Q: What is the target, and where does the binder sit?

A: It is the nucleoid-associated protein MCA1327 from Methylococcus capsulatus. The site is a largely hydrophobic surface of helices and neighbouring loops, which an 84-residue minibinder meets with its first and fourth helices. All structures and binding effects here are computed, not measured.

Q: The target sequence is: MKNPLANLMQQAQRFQETFQKTQEEIAATEIQAESGGGLVKIRMNGKREVLKVEIDPSLRQEEHEVLEDLIAAAFNDGVRRVAKLKQEKMAGLTGSLGIPPGFNLPF

The starting binder is: SLEALAIREFQKFMAIAIIFIAKFNGLNMNLSDEIEVLKDSPDDKLFLSLAAQPKSDDALDKMVEIFNKSFKKFKSLAEEVLSQ

Call the best design so far the template. Binder I21, in helix 1, touches target F15 and M90. In helix 4, A78 touches target L5 and M9, and V81 target L5. Would I21T+A78L+V81L hold on more firmly?

A: No, far less firmly by prediction, and no reliable pose emerges. Lost hydrophobic surface or crowding could be responsible, but the substitutions can't be separated.

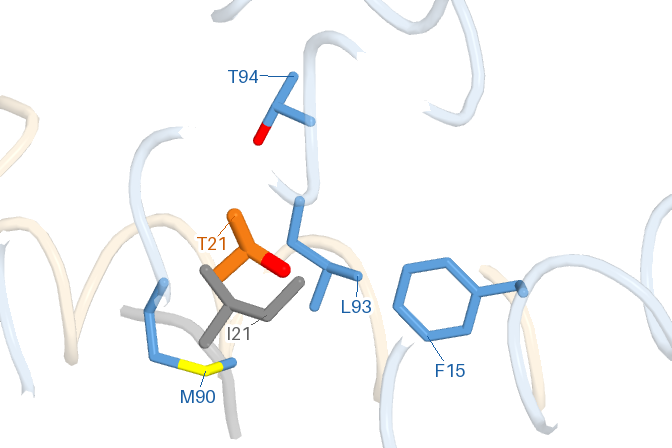
Binder I21T near target F15 and M90, with the old side chain gray, the new one orange and target residues blue. Dashes in these pictures mark polar contacts in a single prediction; some don't hold up in repeat predictions, and the text doesn't count them.

Q: Binder F24, in helix 1, rests on target K86 and M90. What does F24V do to the interaction?

A: Nothing notable is predicted, so the template stays. V24 keeps target M90 and makes a backbone hydrogen bond to target Q87, while binder N25 loses its contact. Gains and losses may cancel.

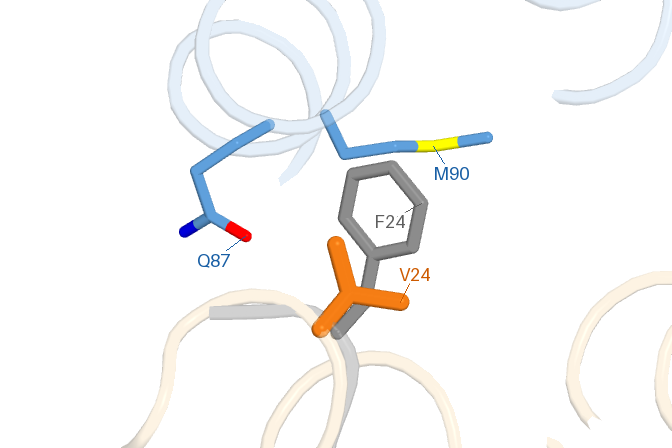
F24V beside target Q87 and M90, with the old binder laid onto the new pose.

Q: Along with F24, take binder F67, against target F15, Q16 and F19, and binder K75, grazing target M9 and Q13. Is F24D+F67A+K75F a stronger binder?

A: No, it is predicted to be far weaker, with no dependable pose. Removing two rings and putting a charge near a methionine plausibly hurts.

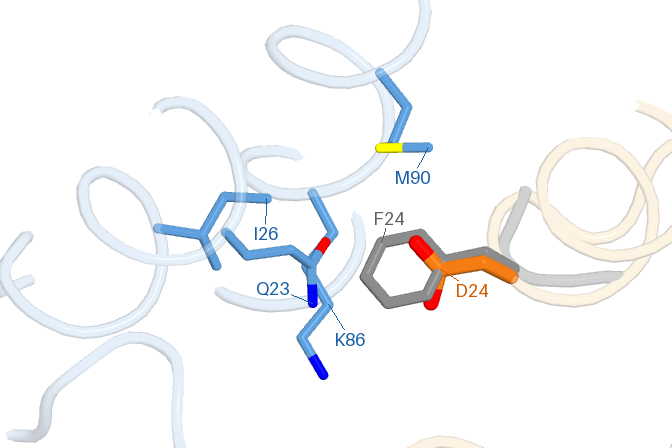
F24D near target K86 and M90, with the variant laid onto the earlier pose.

Q: Binder N25, in helix 1, lies against target M90. Would N25G give a firmer hold?

A: Yes, a far firmer predicted hold, and this becomes the template. G25 only brushes target Q87, M90 and A91. Binder I21 gains target L93, while binder F24 loses target K86. Removing a polar side chain may let the hydrophobic surfaces settle together.

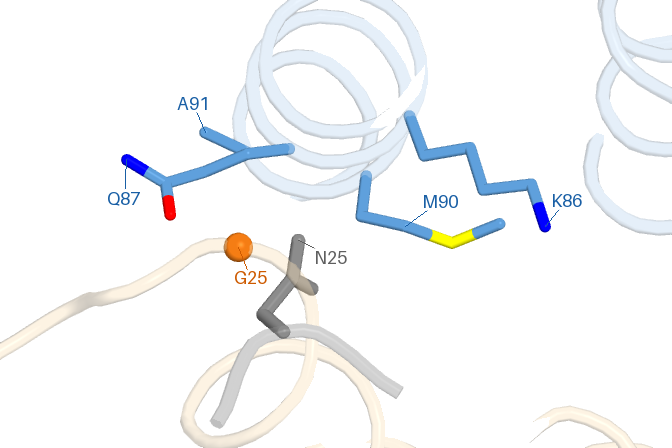
N25G beside target Q87, M90 and A91.

Q: Binder Q11 meets the target loop at P106 and F107. Say what Q11A does.

A: The predicted interaction holds, and the template is unchanged. Alanine still touches target F107, suggesting the amide adds little.

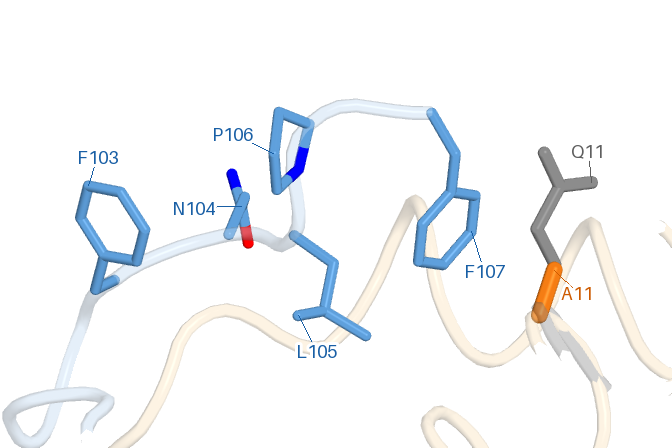
Q11A beside the target loop from F103 to F107.

Q: Binder A6 touches target L5, binder I21 target F15, L93 and L97, and binder A78 target L5 and M9. Is A6Y+I21W+A78W stronger?

A: No, it is modelled as weaker. Y6 hydrogen-bonds to the target backbone at L5 and M9, W21 meets target L93, T94 and I99, and W78 adds target A6. But the pose shifts, and binder F67, N68 and F74 lose contacts. The added bulk probably displaces existing packing.

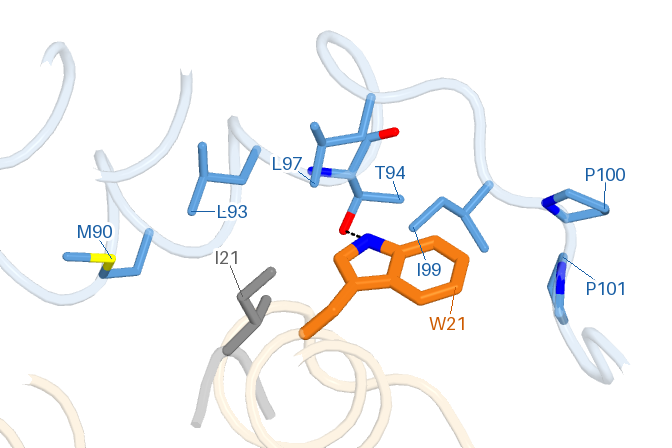
I21W among target L93, T94, L97 and I99.

Q: Binder I7 grazes target L5, binder F20 covers target F19 and M90, and binder F67 covers target F15, Q16 and F19. Would I7V+F20H+F67G hold more firmly?

A: No, less firmly in the prediction. V7 remains peripheral and H20 keeps the same partners, but G67 has no lasting contact, and binder I21 loses target F15. Glycine may leave a cavity and destabilize helix 4, though its effect isn't isolated.

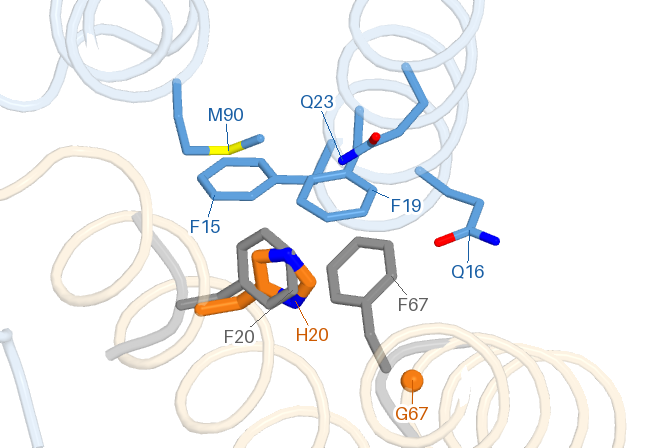
F20H and F67G around target F15, Q16, F19 and M90.

Q: Binder F71, in helix 4, spans target A12, Q13 and Q16. What does F71S do?

A: It greatly loosens the predicted interaction. Serine reaches only target Q16, and is probably too small to cover this stretch of helix.

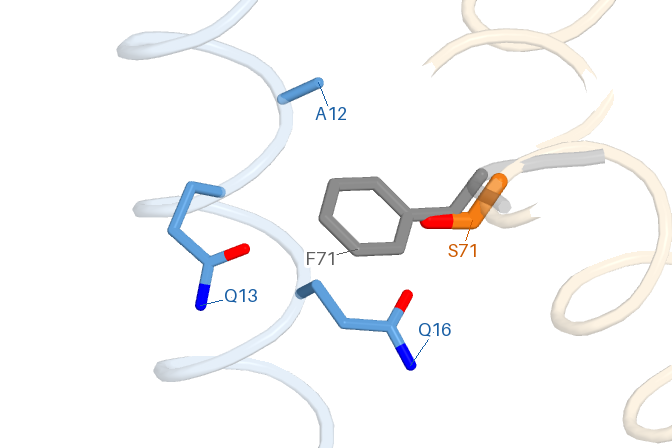
F71S facing target A12, Q13 and Q16.

Q: At the same position, is F71N stronger than the template?

A: No, it is predicted to be far weaker. Asparagine hydrogen-bonds to target Q16, but that apparently can't replace a ring lying over target A12 and Q13.

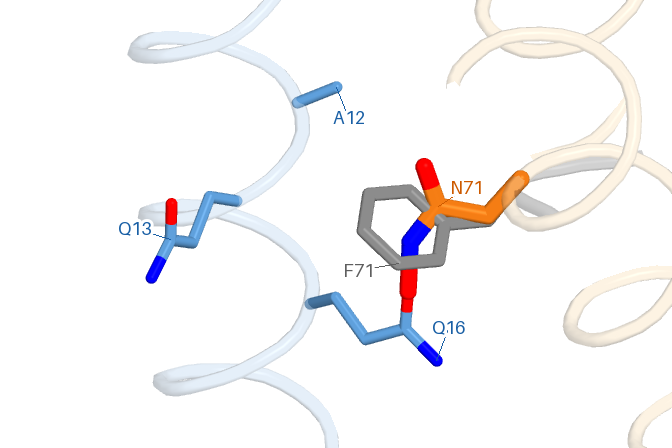
F71N facing target A12, Q13 and Q16.

Q: Take that ring again, with binder Q11 on target P106 and F107, and binder G25 skimming target Q87, M90 and A91. Would Q11W+G25M+F71T hold more firmly?

A: No, the computed hold is far weaker. W11 moves to target F103, M25 presses on the residues glycine skims, and T71 keeps only target Q16. Judging from the single substitutions at 71, losing the ring could suffice, so the other two remain hard to assess.

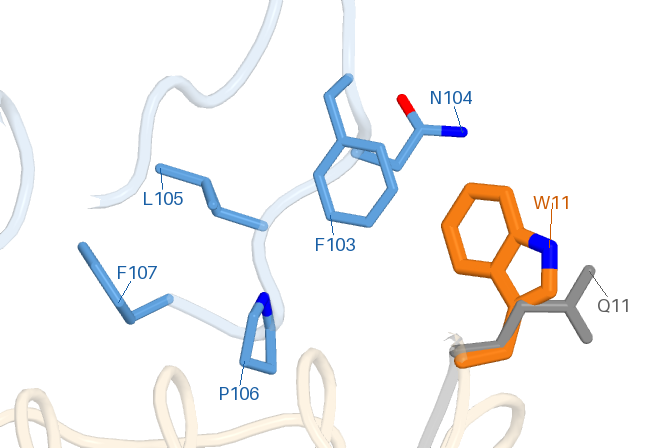
Q11W near target F103, P106 and F107.

Q: Binder E3, at the start of helix 1, hardly reaches target N3. Say what E3D does.

A: Nothing notable in the prediction. Aspartate keeps the charge and the marginal contact, as seems reasonable at the interface's edge.

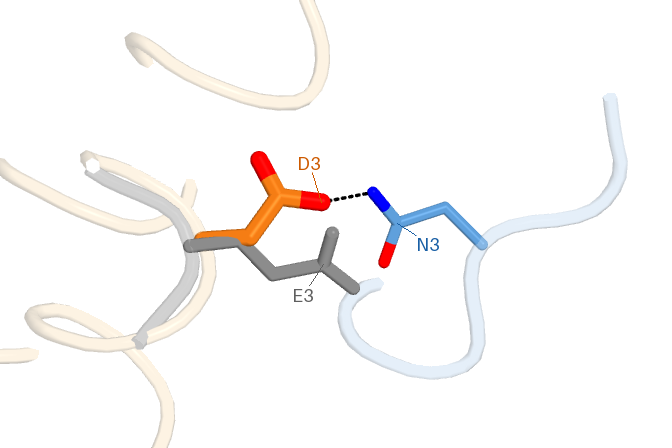
E3D near target N3.

Q: Binder I7 has only a glancing contact with target L5. Is I7M stronger?

A: No, it is expected to bind about as well, and isn't kept. Methionine reaches target L5, L8 and F107, so the contacts don't explain the lack of gain.

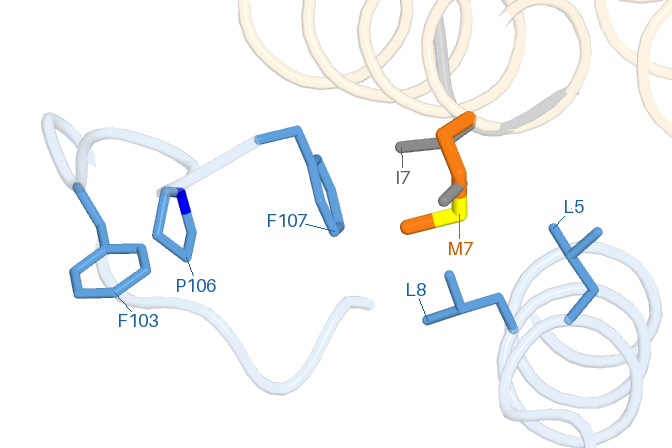
I7M among target L5, L8 and F107.

Q: Binder F10, in helix 1, sits on target L8. Would F10T hold more firmly?

A: No, far less firmly by prediction, with no trustworthy pose to inspect. A small, polar, branched side chain probably can't fill the ring's hydrophobic space.

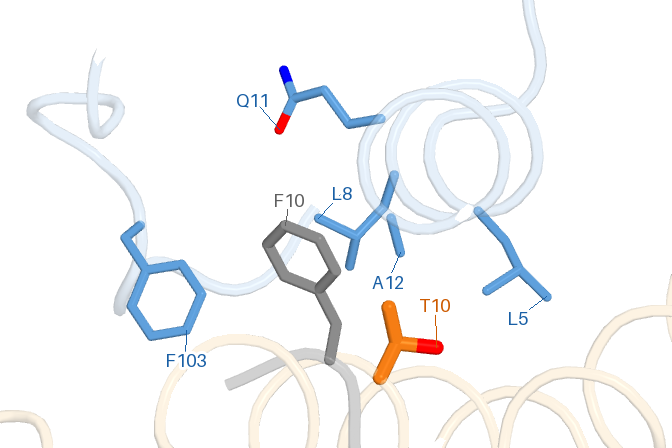
F10T near target L5, L8 and A12.

Q: Binder F20 touches target F19 and M90, binder D57 forms salt bridges with target R48 and K86, and binder F74 covers target L5, L8, M9 and A12. What does F20V+D57Y+F74L do?

A: It loosens the modelled interaction. V20 keeps only target F19, and L74 only target M9. Y57 touches and hydrogen-bonds to target R48, but the salt bridges are gone. Reduced packing and lost charge pairing may both contribute.

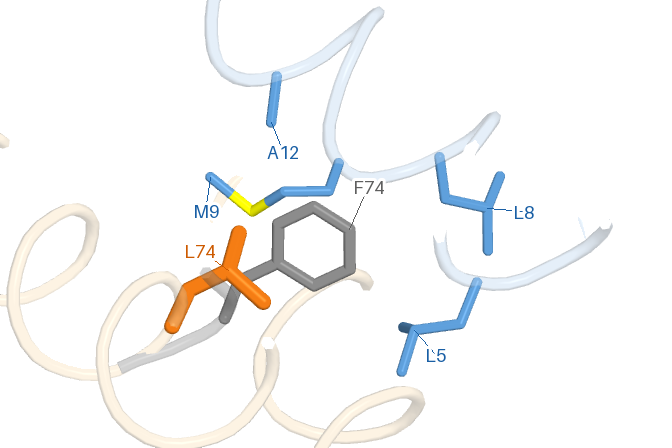
F74L facing target L5, L8, M9 and A12.

Q: Back at binder Q11, against target P106 and F107, is Q11R stronger?

A: No, predicted binding is about the same, so glutamine stays. Arginine touches target F107 as alanine does, suggesting a tolerant position.

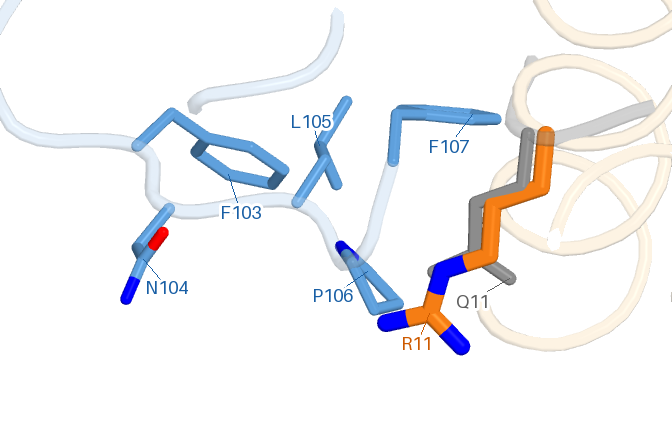
Q11R beside the target loop from F103 to F107.

Q: In the template carrying G25, binder F24 touches only target M90. Would F24V hold more firmly here?

A: Yes, the predicted hold is firmer, and this becomes the template. V24 keeps target M90, and binder L27 gains target A91. The same substitution is neutral beside N25, so glycine may let the smaller side chain bring the adjoining binder loop closer.

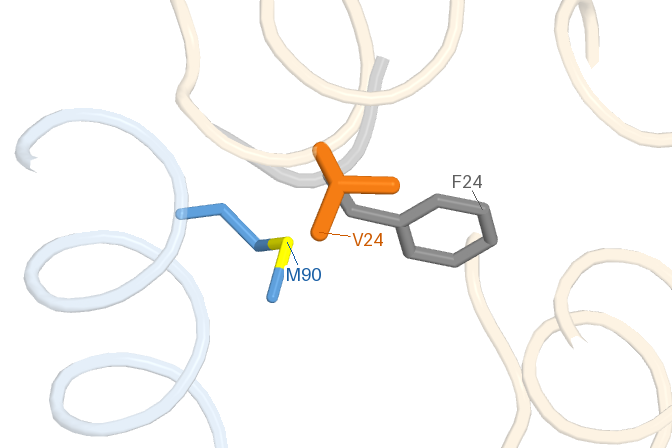
F24V against target M90.

Q: Binder A17 touches target F15, binder F20 target F19 and M90, and binder L60 just reaches target K86. Say what A17G+F20Y+L60Q does.

A: It tightens the predicted interaction, and all three enter the template. G17 scarcely meets target F15, Y20 keeps the ring's packing and hydrogen-bonds to target Q23, and Q60 hydrogen-bonds to target K86. Elsewhere contacts are traded, with binder N68 losing its bond to target Q16. The new polar pairings may help, but no substitution earns the credit alone.

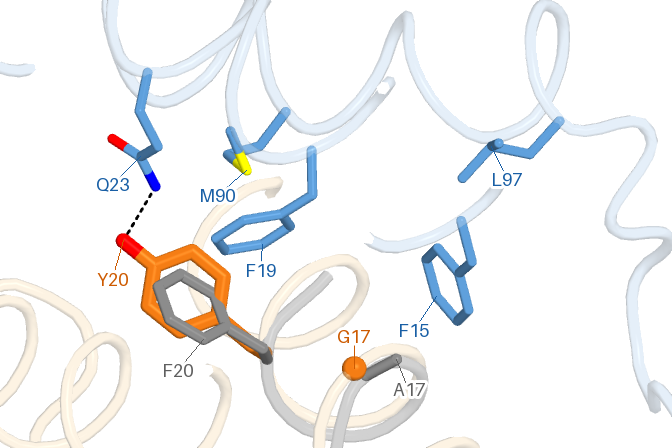
F20Y and A17G near target F15, F19, Q23 and M90.

Q: Binder F71 still spans target A12, Q13 and Q16. Is F71H stronger?

A: No, it is predicted to bind about as well, so F71 stays. Histidine covers the same residues and hydrogen-bonds to target Q13. Set against serine and asparagine, this suggests that a flat ring matters here, even a polar one.

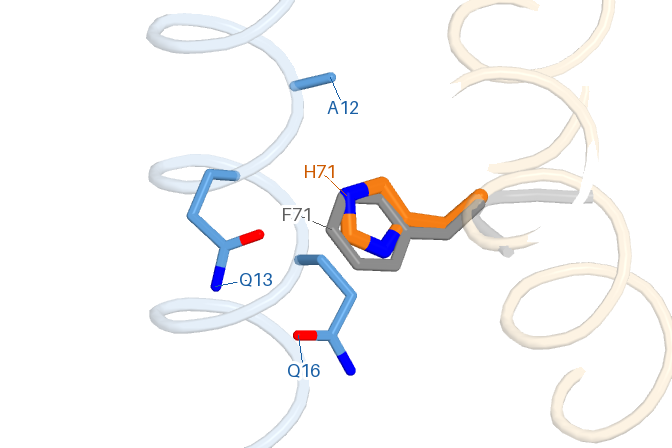
F71H facing target A12, Q13 and Q16.

Q: Which design is best overall?

A: The one carrying A17G+F20Y+F24V+N25G+L60Q. It is predicted to bind far better than the start, with a confidently modelled interface.

Its sequence is: SLEALAIREFQKFMAIGIIYIAKVGGLNMNLSDEIEVLKDSPDDKLFLSLAAQPKSDDAQDKMVEIFNKSFKKFKSLAEEVLSQ

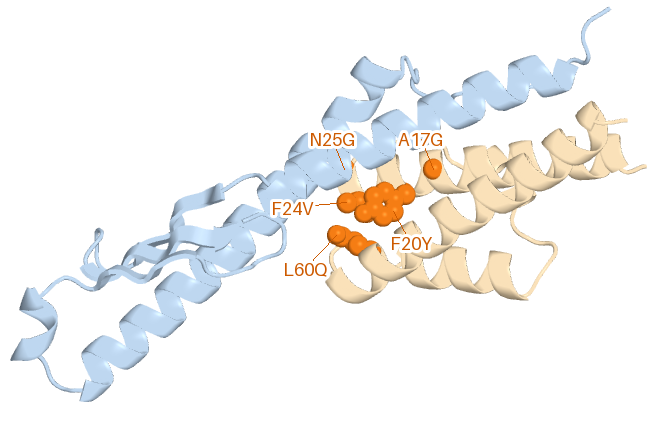
The final complex, with the target pale blue, the binder pale orange and side chains that differ from the start as orange spheres.

Q: What does this target want from a binder?

A: The predictions favor rings along the target helix from L8 to F19. The clearest cases are binder F10 and a phenylalanine or histidine at 71. Binder F67, F74 and I21 also appear worth keeping, though that evidence comes from combined substitutions.

Near target M90, they favor small binder residues: glycine at 25 and, alongside it, valine at 24. The best design also pairs binder Y20 with target Q23, binder Q60 with target K86, and binder D57 with target R48 and K86, although none of these polar contacts is tested alone.

The single substitutions at binder positions 3, 7 and 11 make little predicted difference. The predictions disfavor swapping the rings at 10 or 71 for small polar side chains, and adding bulky aromatics at 6, 21 and 78 together, even when new contacts appear.